Side-chain replacements in a nanobody against an Azoarcus c-type cytochrome

The binder, a nanobody, covers a surface of short helices and loops on a c-type cytochrome from Azoarcus taiwanensis, where nonpolar side chains lie among charged ones. All structures and binding effects here are computational predictions, with no experimental measurement behind them.

Target sequence: MIAVGLSLPAAQAAEWLPTVFTFGASSAVAADIAKGEELAPRCVACHGAGGNSTIPKYPRLCGQHEEYLLKSMLAFRDGQRDDPEMAPQVMIYEDEDLAGLAAYFAAQKCE

Starting nanobody sequence: QVQLVESGGGLVQPGGSLRLSCAASGSILEAYVSGWYRQAPGKQRELVAHISSSGRTRYADSVKGRFTISRDNAKNTVYLQMNSLKPEDTAVYYCNEAKEVYDGYGGGYPLFKFSWGQGTQVTVSS

Modelled complex:
């Protein structure tokens, strides 16, 4: 029986970690609430000022969890949720726009 | 009134390729987003791909890596290149666009609505 695994250098693994690792890059879009406020007026006809919808078929957005708002808008844009009224409203926006809208409405107080 | 006309559908064997075209009829294409959807018999229409005015693309997971959407603004045409076709890609393919619509409801802002073409059949069968 011949076990010859004695020659492996122990330090080689440490040199590769910094070059392979990208932390949080794909899902972490920094929210710009001022951009969200700029875009929000297009949402008012259906969801009300500040997301305080008074129309029963359009949900309130005010104070909703930011992560849920973003997840939902991305789902409409990218086809996981199908709604012929909502999908075209969000398909025109980039990730940064939707992140800003989510932050804006999450910060609103429901009246 | 802008009409969207799809072309390039047909019968193809598995593994084959087709290129669909969507041309605006009688006017300049003025879409913020253009897209391709498909509907198989007995199924709901589903997103295949879309392209924004800035050129950002999105694809359904089922077609990612096999299909490519592109836009030629000079020709007012949106394309869907379909490679490595499978029997489950069999459907009527519709192009659409998201356009601003001013109908008074939006509180001084336009709403976006889809406009649809009439569809082109793609059949993938051995």
């Amino acid at each position: 029986m011949i076990a010859v695994g004695l020659s492996l250098p122990a330090a080689q693994a440490a040199e590769w970690l910094p070059t392979v690792f990208t932390f949080g890059a794909s899902s972490a879009v920094a929210a710009d609430i001022a951009k969200g406020e700029e875009l929000a007026p297009r949402c008012v006809a259906c969801h009300g000022a500040g997301g305080n919808s008074t129309i029963p078929k359009y949900p309130r957005l005010c104070g909703q969890h930011e992560e849920y708002l973003l997840k939902s808008m991305l789902a409409f844009r990218d086809g996981q949720r199908d709604d012929p009224e909502m999908a075209p409203q969000v398909m025109i926006y980039e990730d940064e726009d939707l992140a800003g809208l989510a932050a804006y409405f999450a910060a609103q107080k429901c009246e | 009134q802008v009409q969207l006309v799809e072309s390039g559908g047909g019968l193809v064997q598995p593994g084959g390729s087709l290129r669909l075209s969507c041309a605006a009829s009688g006017s300049i294409l003025e879409a913020y987003v253009s897209g391709w959807y498909r509907q198989a018999p007995g199924k709901q229409r589903e997103l295949v791909a879309h392209i924004s005015s800035s050129g950002r693309t999105r694809y359904a997971d089922s077609v990612k890596g096999r299909f490519t959407i592109s836009r030629d603004n000079a020709k007012n045409t949106v394309y869907l290149q379909m490679n490595s076709l499978k029997p489950e890609d069999t459907a009527v393919y519709y192009c659409n666009e998201a356009k601003e619509v001013y109908d008074g409801y939006g509180g001084g802002y336009p709403l976006f609505k889809f406009s649809w073409g009439q569809g082109t059949q793609v059949t993938v069968s051995s």

Residues are numbered sequentially along each chain, without an antibody numbering scheme. Each variant carries one replacement in the binder and is compared with the parent, the best design up to that point.

R56K replaces a CDR2 arginine that forms a salt bridge with target Glu94 and lies near the like-charged target Arg77. Predicted binding is about the same, and the parent stays. Lysine only grazes Glu94, so the lost bridge may be offset by less repulsion from Arg77.

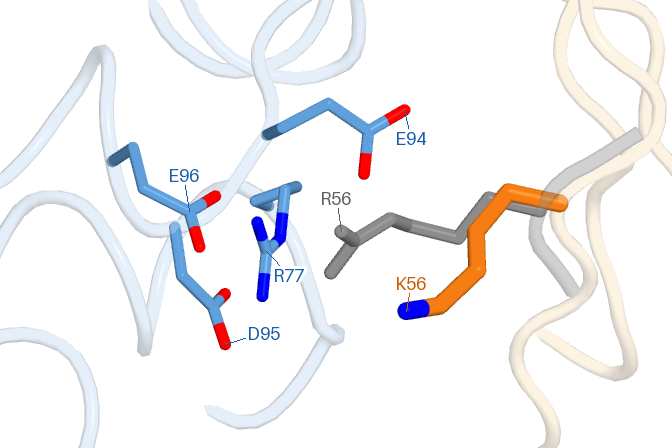
R56K with target Arg77, Glu94, Asp95 and Glu96; in all close-ups the old side chain is gray, the new one orange and target residues blue. Dashes in these pictures mark polar contacts in a single prediction; some don't hold up in repeat predictions, and the text doesn't count them.

Y105W enlarges a CDR3 ring that rests on target Ala45. With tryptophan present, the binder's grip is expected to hold steady, and the parent is kept. The larger ring still meets just Ala45, apparently adding little, while binder His50 loses its hydrogen bond to the backbone of target Arg77.

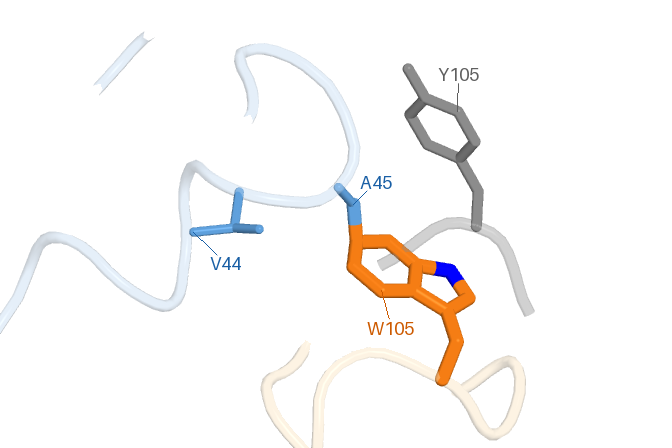
Y105W with target Val44 and Ala45, the old binder overlaid on the new pose.

S54K replaces a CDR2 serine hydrogen-bonded to target Glu94. The target is predicted to be held about equally tightly, so the replacement is set aside. Lysine lies against Glu94 without forming a salt bridge, which suggests one modest contact traded for another.

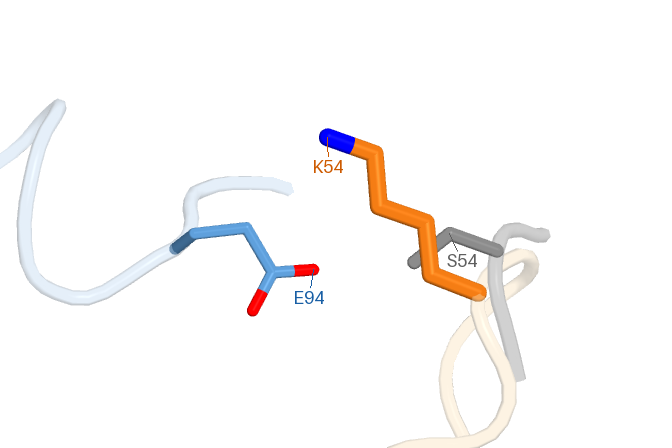
S54K with target Glu94.

G107L adds a side chain at a CDR3 glycine with no stable target contact. The modelled hold is essentially unchanged, and the parent remains. Leucine reaches target Val44, but this peripheral contact seems to be worth little.

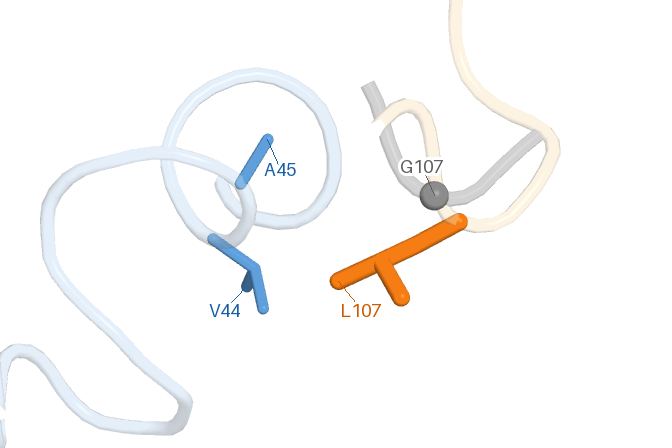
G107L with target Val44 and Ala45.

S52F replaces a CDR2 serine that brushes target Glu94. It strengthens the predicted association, and this variant becomes the parent. The ring settles against target Ile92, plausibly shielding that nonpolar side chain from water. Binder framework residue Tyr37 also gains contacts with target Asp78 and Gly79 and a hydrogen bond to the Arg77 backbone. Binder His50 loses its bond to that backbone, and binder Arg58 its salt bridge with target Asp95.

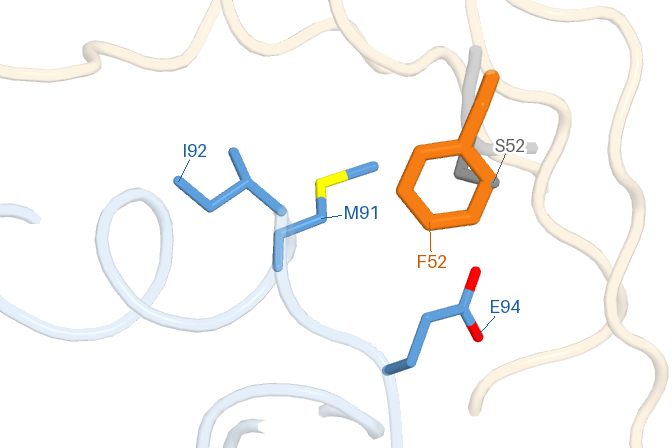
S52F with target Met91, Ile92 and Glu94.

L111H replaces a CDR3 leucine in slight contact with target Gln89. Predicted binding is reduced, and the replacement is dropped. Histidine makes the same slight contact. Elsewhere, binder Glu100 and Phe112 gain contacts with target Arg42 while binder Tyr109 loses one, a mixed picture that does not explain the decline.

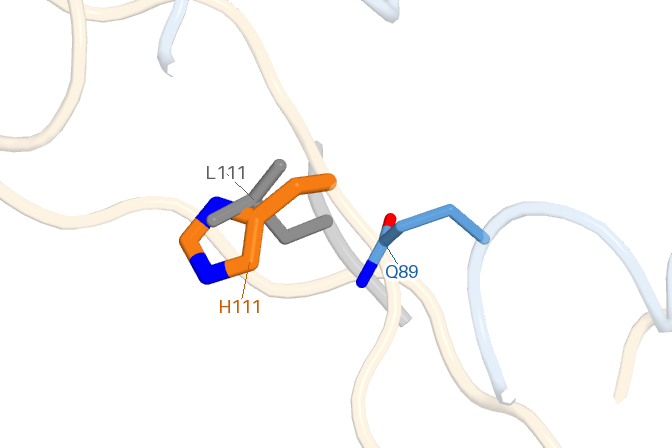
L111H with target Gln89.

F114A removes a CDR3 ring lying against target Ala87, Pro88 and Met91. With alanine present, the hold is expected to tighten greatly, and the replacement is carried forward. Alanine touches only Pro88. Since fewer contacts accompany a better result, the ring may have crowded this spot.

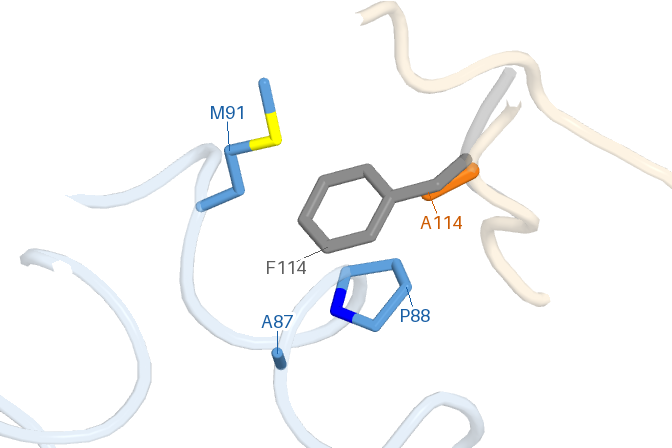
F114A with target Ala87, Pro88 and Met91.

R56K is now tried on the parent carrying S52F and F114A, where Arg56 lies against target Glu94 and forms a salt bridge with it. The target is predicted to be held about as tightly, and arginine stays. Lysine keeps the bridge this time, suggesting that either positive side chain serves.

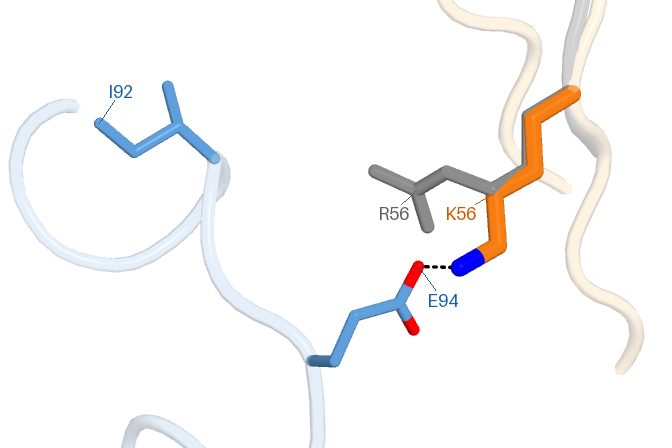
R56K with target Ile92 and Glu94.

F52I replaces the CDR2 ring that covers target Ile92. The modelled hold loosens, and phenylalanine is retained. Isoleucine scarcely reaches Ile92, and binder His50 and Asn96 lose their packing against target Met91, although His50 gains a hydrogen bond to its backbone. Nonpolar character alone appears insufficient without the ring's reach.

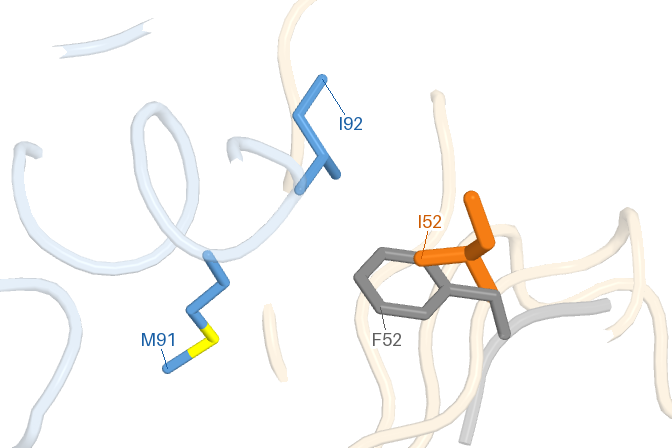
F52I with target Met91 and Ile92.

K113Y replaces a CDR3 lysine that skims target Pro88. It strengthens the computed association and joins S52F and F114A in the parent. Tyrosine also only skims Pro88, so the contacts do not account for the gain.

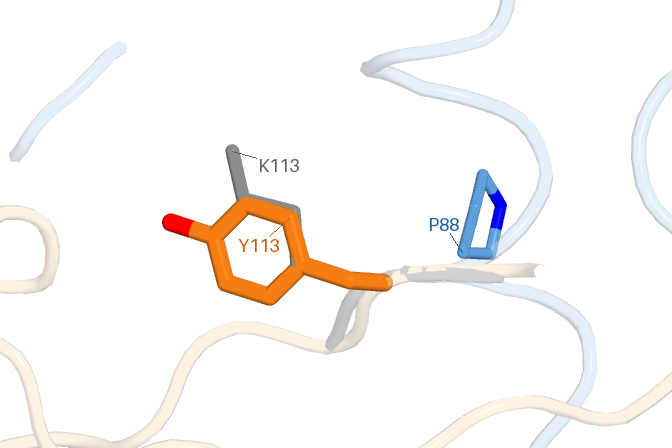
K113Y with target Pro88.

A114V adds two methyl groups to the CDR3 alanine touching target Pro88. Predicted binding is sharply reduced, and alanine stays. Valine still contacts Pro88 and gains no other partner. Together with the phenylalanine result, this suggests room for only a very small side chain.

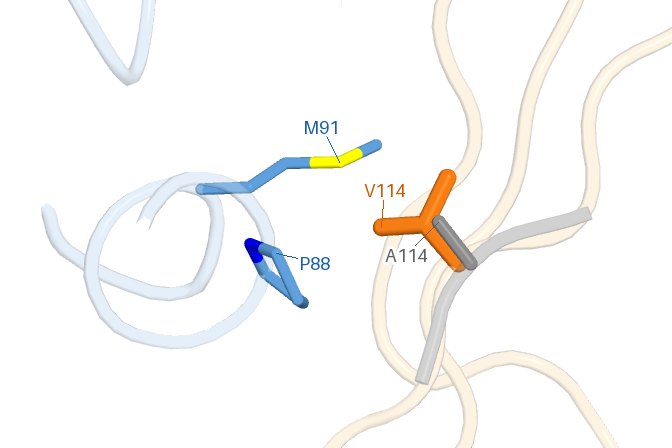
A114V with target Pro88 and Met91.

G106F places a ring at a CDR3 glycine that grazes target Ala45. With it, the hold is expected to loosen, so the parent is unchanged. Phenylalanine lies against Ala45, and the backbone of binder Pro110 gains a hydrogen bond to target Arg42. Losing glycine's conformational freedom may cost more than these contacts return.

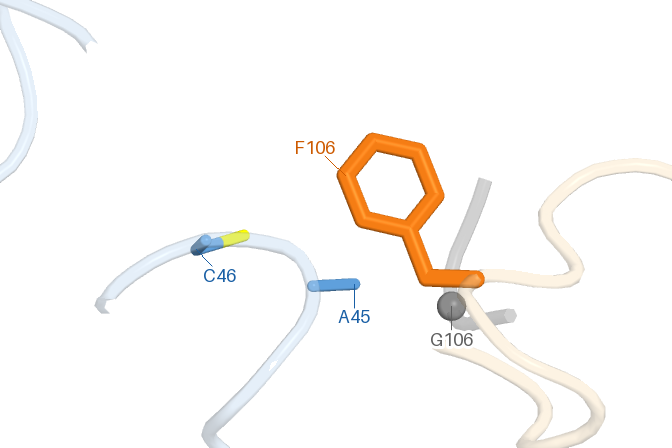
G106F with target Ala45 and Cys46.

G106T puts a smaller, polar side chain at the same glycine beside target Ala45. The target is predicted to be held more weakly, and glycine is kept. Threonine makes no lasting target contact. That two such different residues both lose ground suggests the loop favors glycine here.

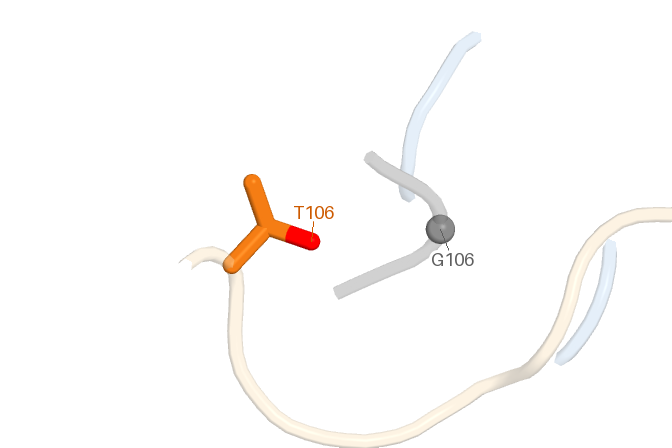
G106T, with the old binder overlaid on the new pose and no target residue close enough to draw.

G107K replaces the next glycine, which in this parent brushes target Ala45. The modelled hold loosens, and the variant is discarded. Lysine finds no steady partner. Because leucine was tolerated in the starting design, the charge or lack of compensating contact seems a likelier cause than a strict need for glycine.

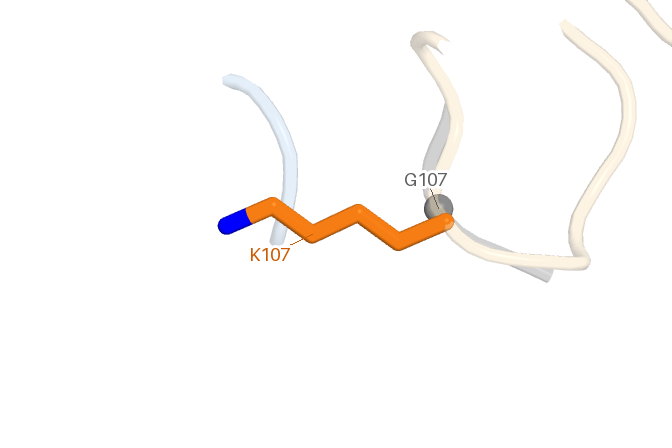
G107K, with no target residue close enough to draw.

L111Y replaces the CDR3 leucine at the edge of target Gln89. It weakens the predicted association, and leucine remains. Tyrosine makes fuller contact with Gln89, to no benefit. With histidine also unfavorable, polar rings may suit this part of the loop poorly.

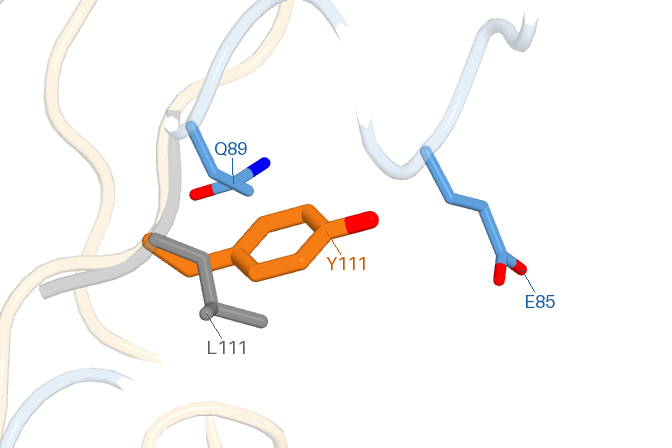
L111Y with target Glu85 and Gln89.

V33P replaces a CDR1 valine resting on target Met91. Predicted binding falls steeply, and the parent stands. Proline touches both Met91 and Ile92, but the binder shifts on the target: its Tyr32 leaves Ile92, and its Tyr37 loses packing against Asp78 and Gly79. Proline's constrained backbone probably disturbs how the binder sits.

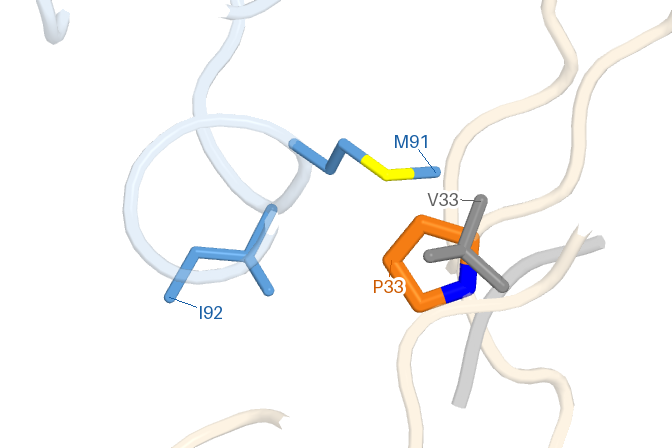
V33P with target Met91 and Ile92.

F52R puts a charged side chain in place of the CDR2 ring on target Ile92. With arginine, the hold is expected to loosen greatly, and phenylalanine stays. Arginine forms a hydrogen bond to the Ile92 backbone and a salt bridge with target Glu94, while binder Arg45 and Arg58 lose hydrogen bonds to the target backbone. The new polar contacts appear a poor substitute for covering Ile92.

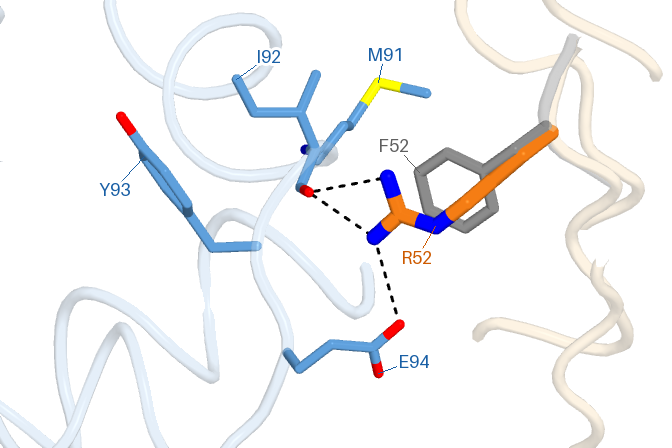
F52R with target Met91, Ile92, Tyr93 and Glu94.

Y109I replaces a CDR3 tyrosine lying against target Pro41 and Arg42. The target is predicted to be held more weakly, so tyrosine is kept. Isoleucine retains both partners, and binder Pro110 and Phe112 gain contacts with Arg42. The contacts leave the loss unexplained, though a flat ring may fit proline and arginine better.

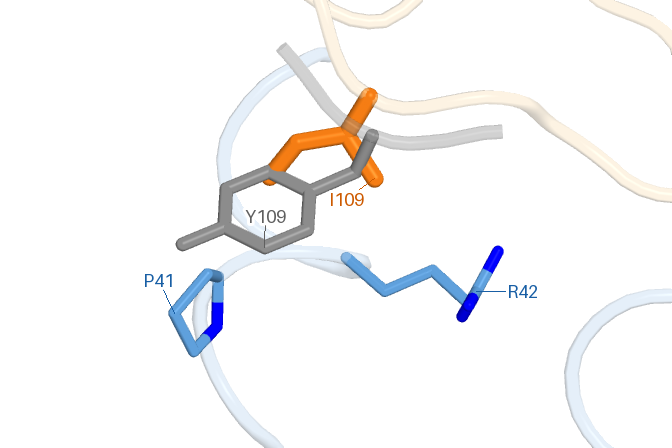
Y109I with target Pro41 and Arg42.

The best design overall carries S52F, K113Y and F114A. It is predicted to bind far better than the starting nanobody, and its interface is modelled with confidence.

Final nanobody sequence: QVQLVESGGGLVQPGGSLRLSCAASGSILEAYVSGWYRQAPGKQRELVAHIFSSGRTRYADSVKGRFTISRDNAKNTVYLQMNSLKPEDTAVYYCNEAKEVYDGYGGGYPLFYASWGQGTQVTVSS

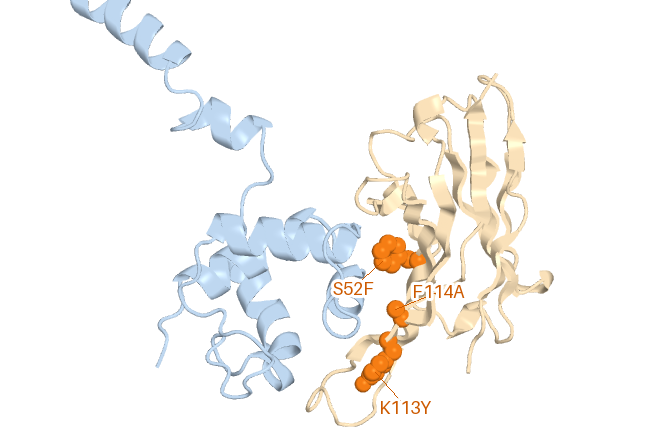
The final complex, with the target pale blue, the binder pale orange and side chains that differ from the start as orange spheres.

The predictions favor a binder that covers the target's nonpolar Pro88, Met91 and Ile92 without crowding them. Binder Phe52, Tyr32 and Phe112 surround Ile92, while Val33, His50, Asn96 and Ala98 meet Met91. Among the residues tried, the preferences are an aromatic ring at 52, a side chain as small as alanine at 114, valine at 33, and tyrosine at 109 and 113. Polar contacts border this patch: arginine or lysine at binder position 56 pairs with target Glu94, as does Arg58. Framework residues Tyr37, Gln44, Arg45 and Leu47, whose roles were not tested, engage the target from Arg77 to Asp82.

The predictions disfavor bulk at binder position 114, isoleucine or arginine at 52, proline at 33, isoleucine at 109, polar rings at 111, lysine at 107 and loss of Gly106. Extra contact with target Val44, Ala45 or Gln89 brings no predicted gain in these variants.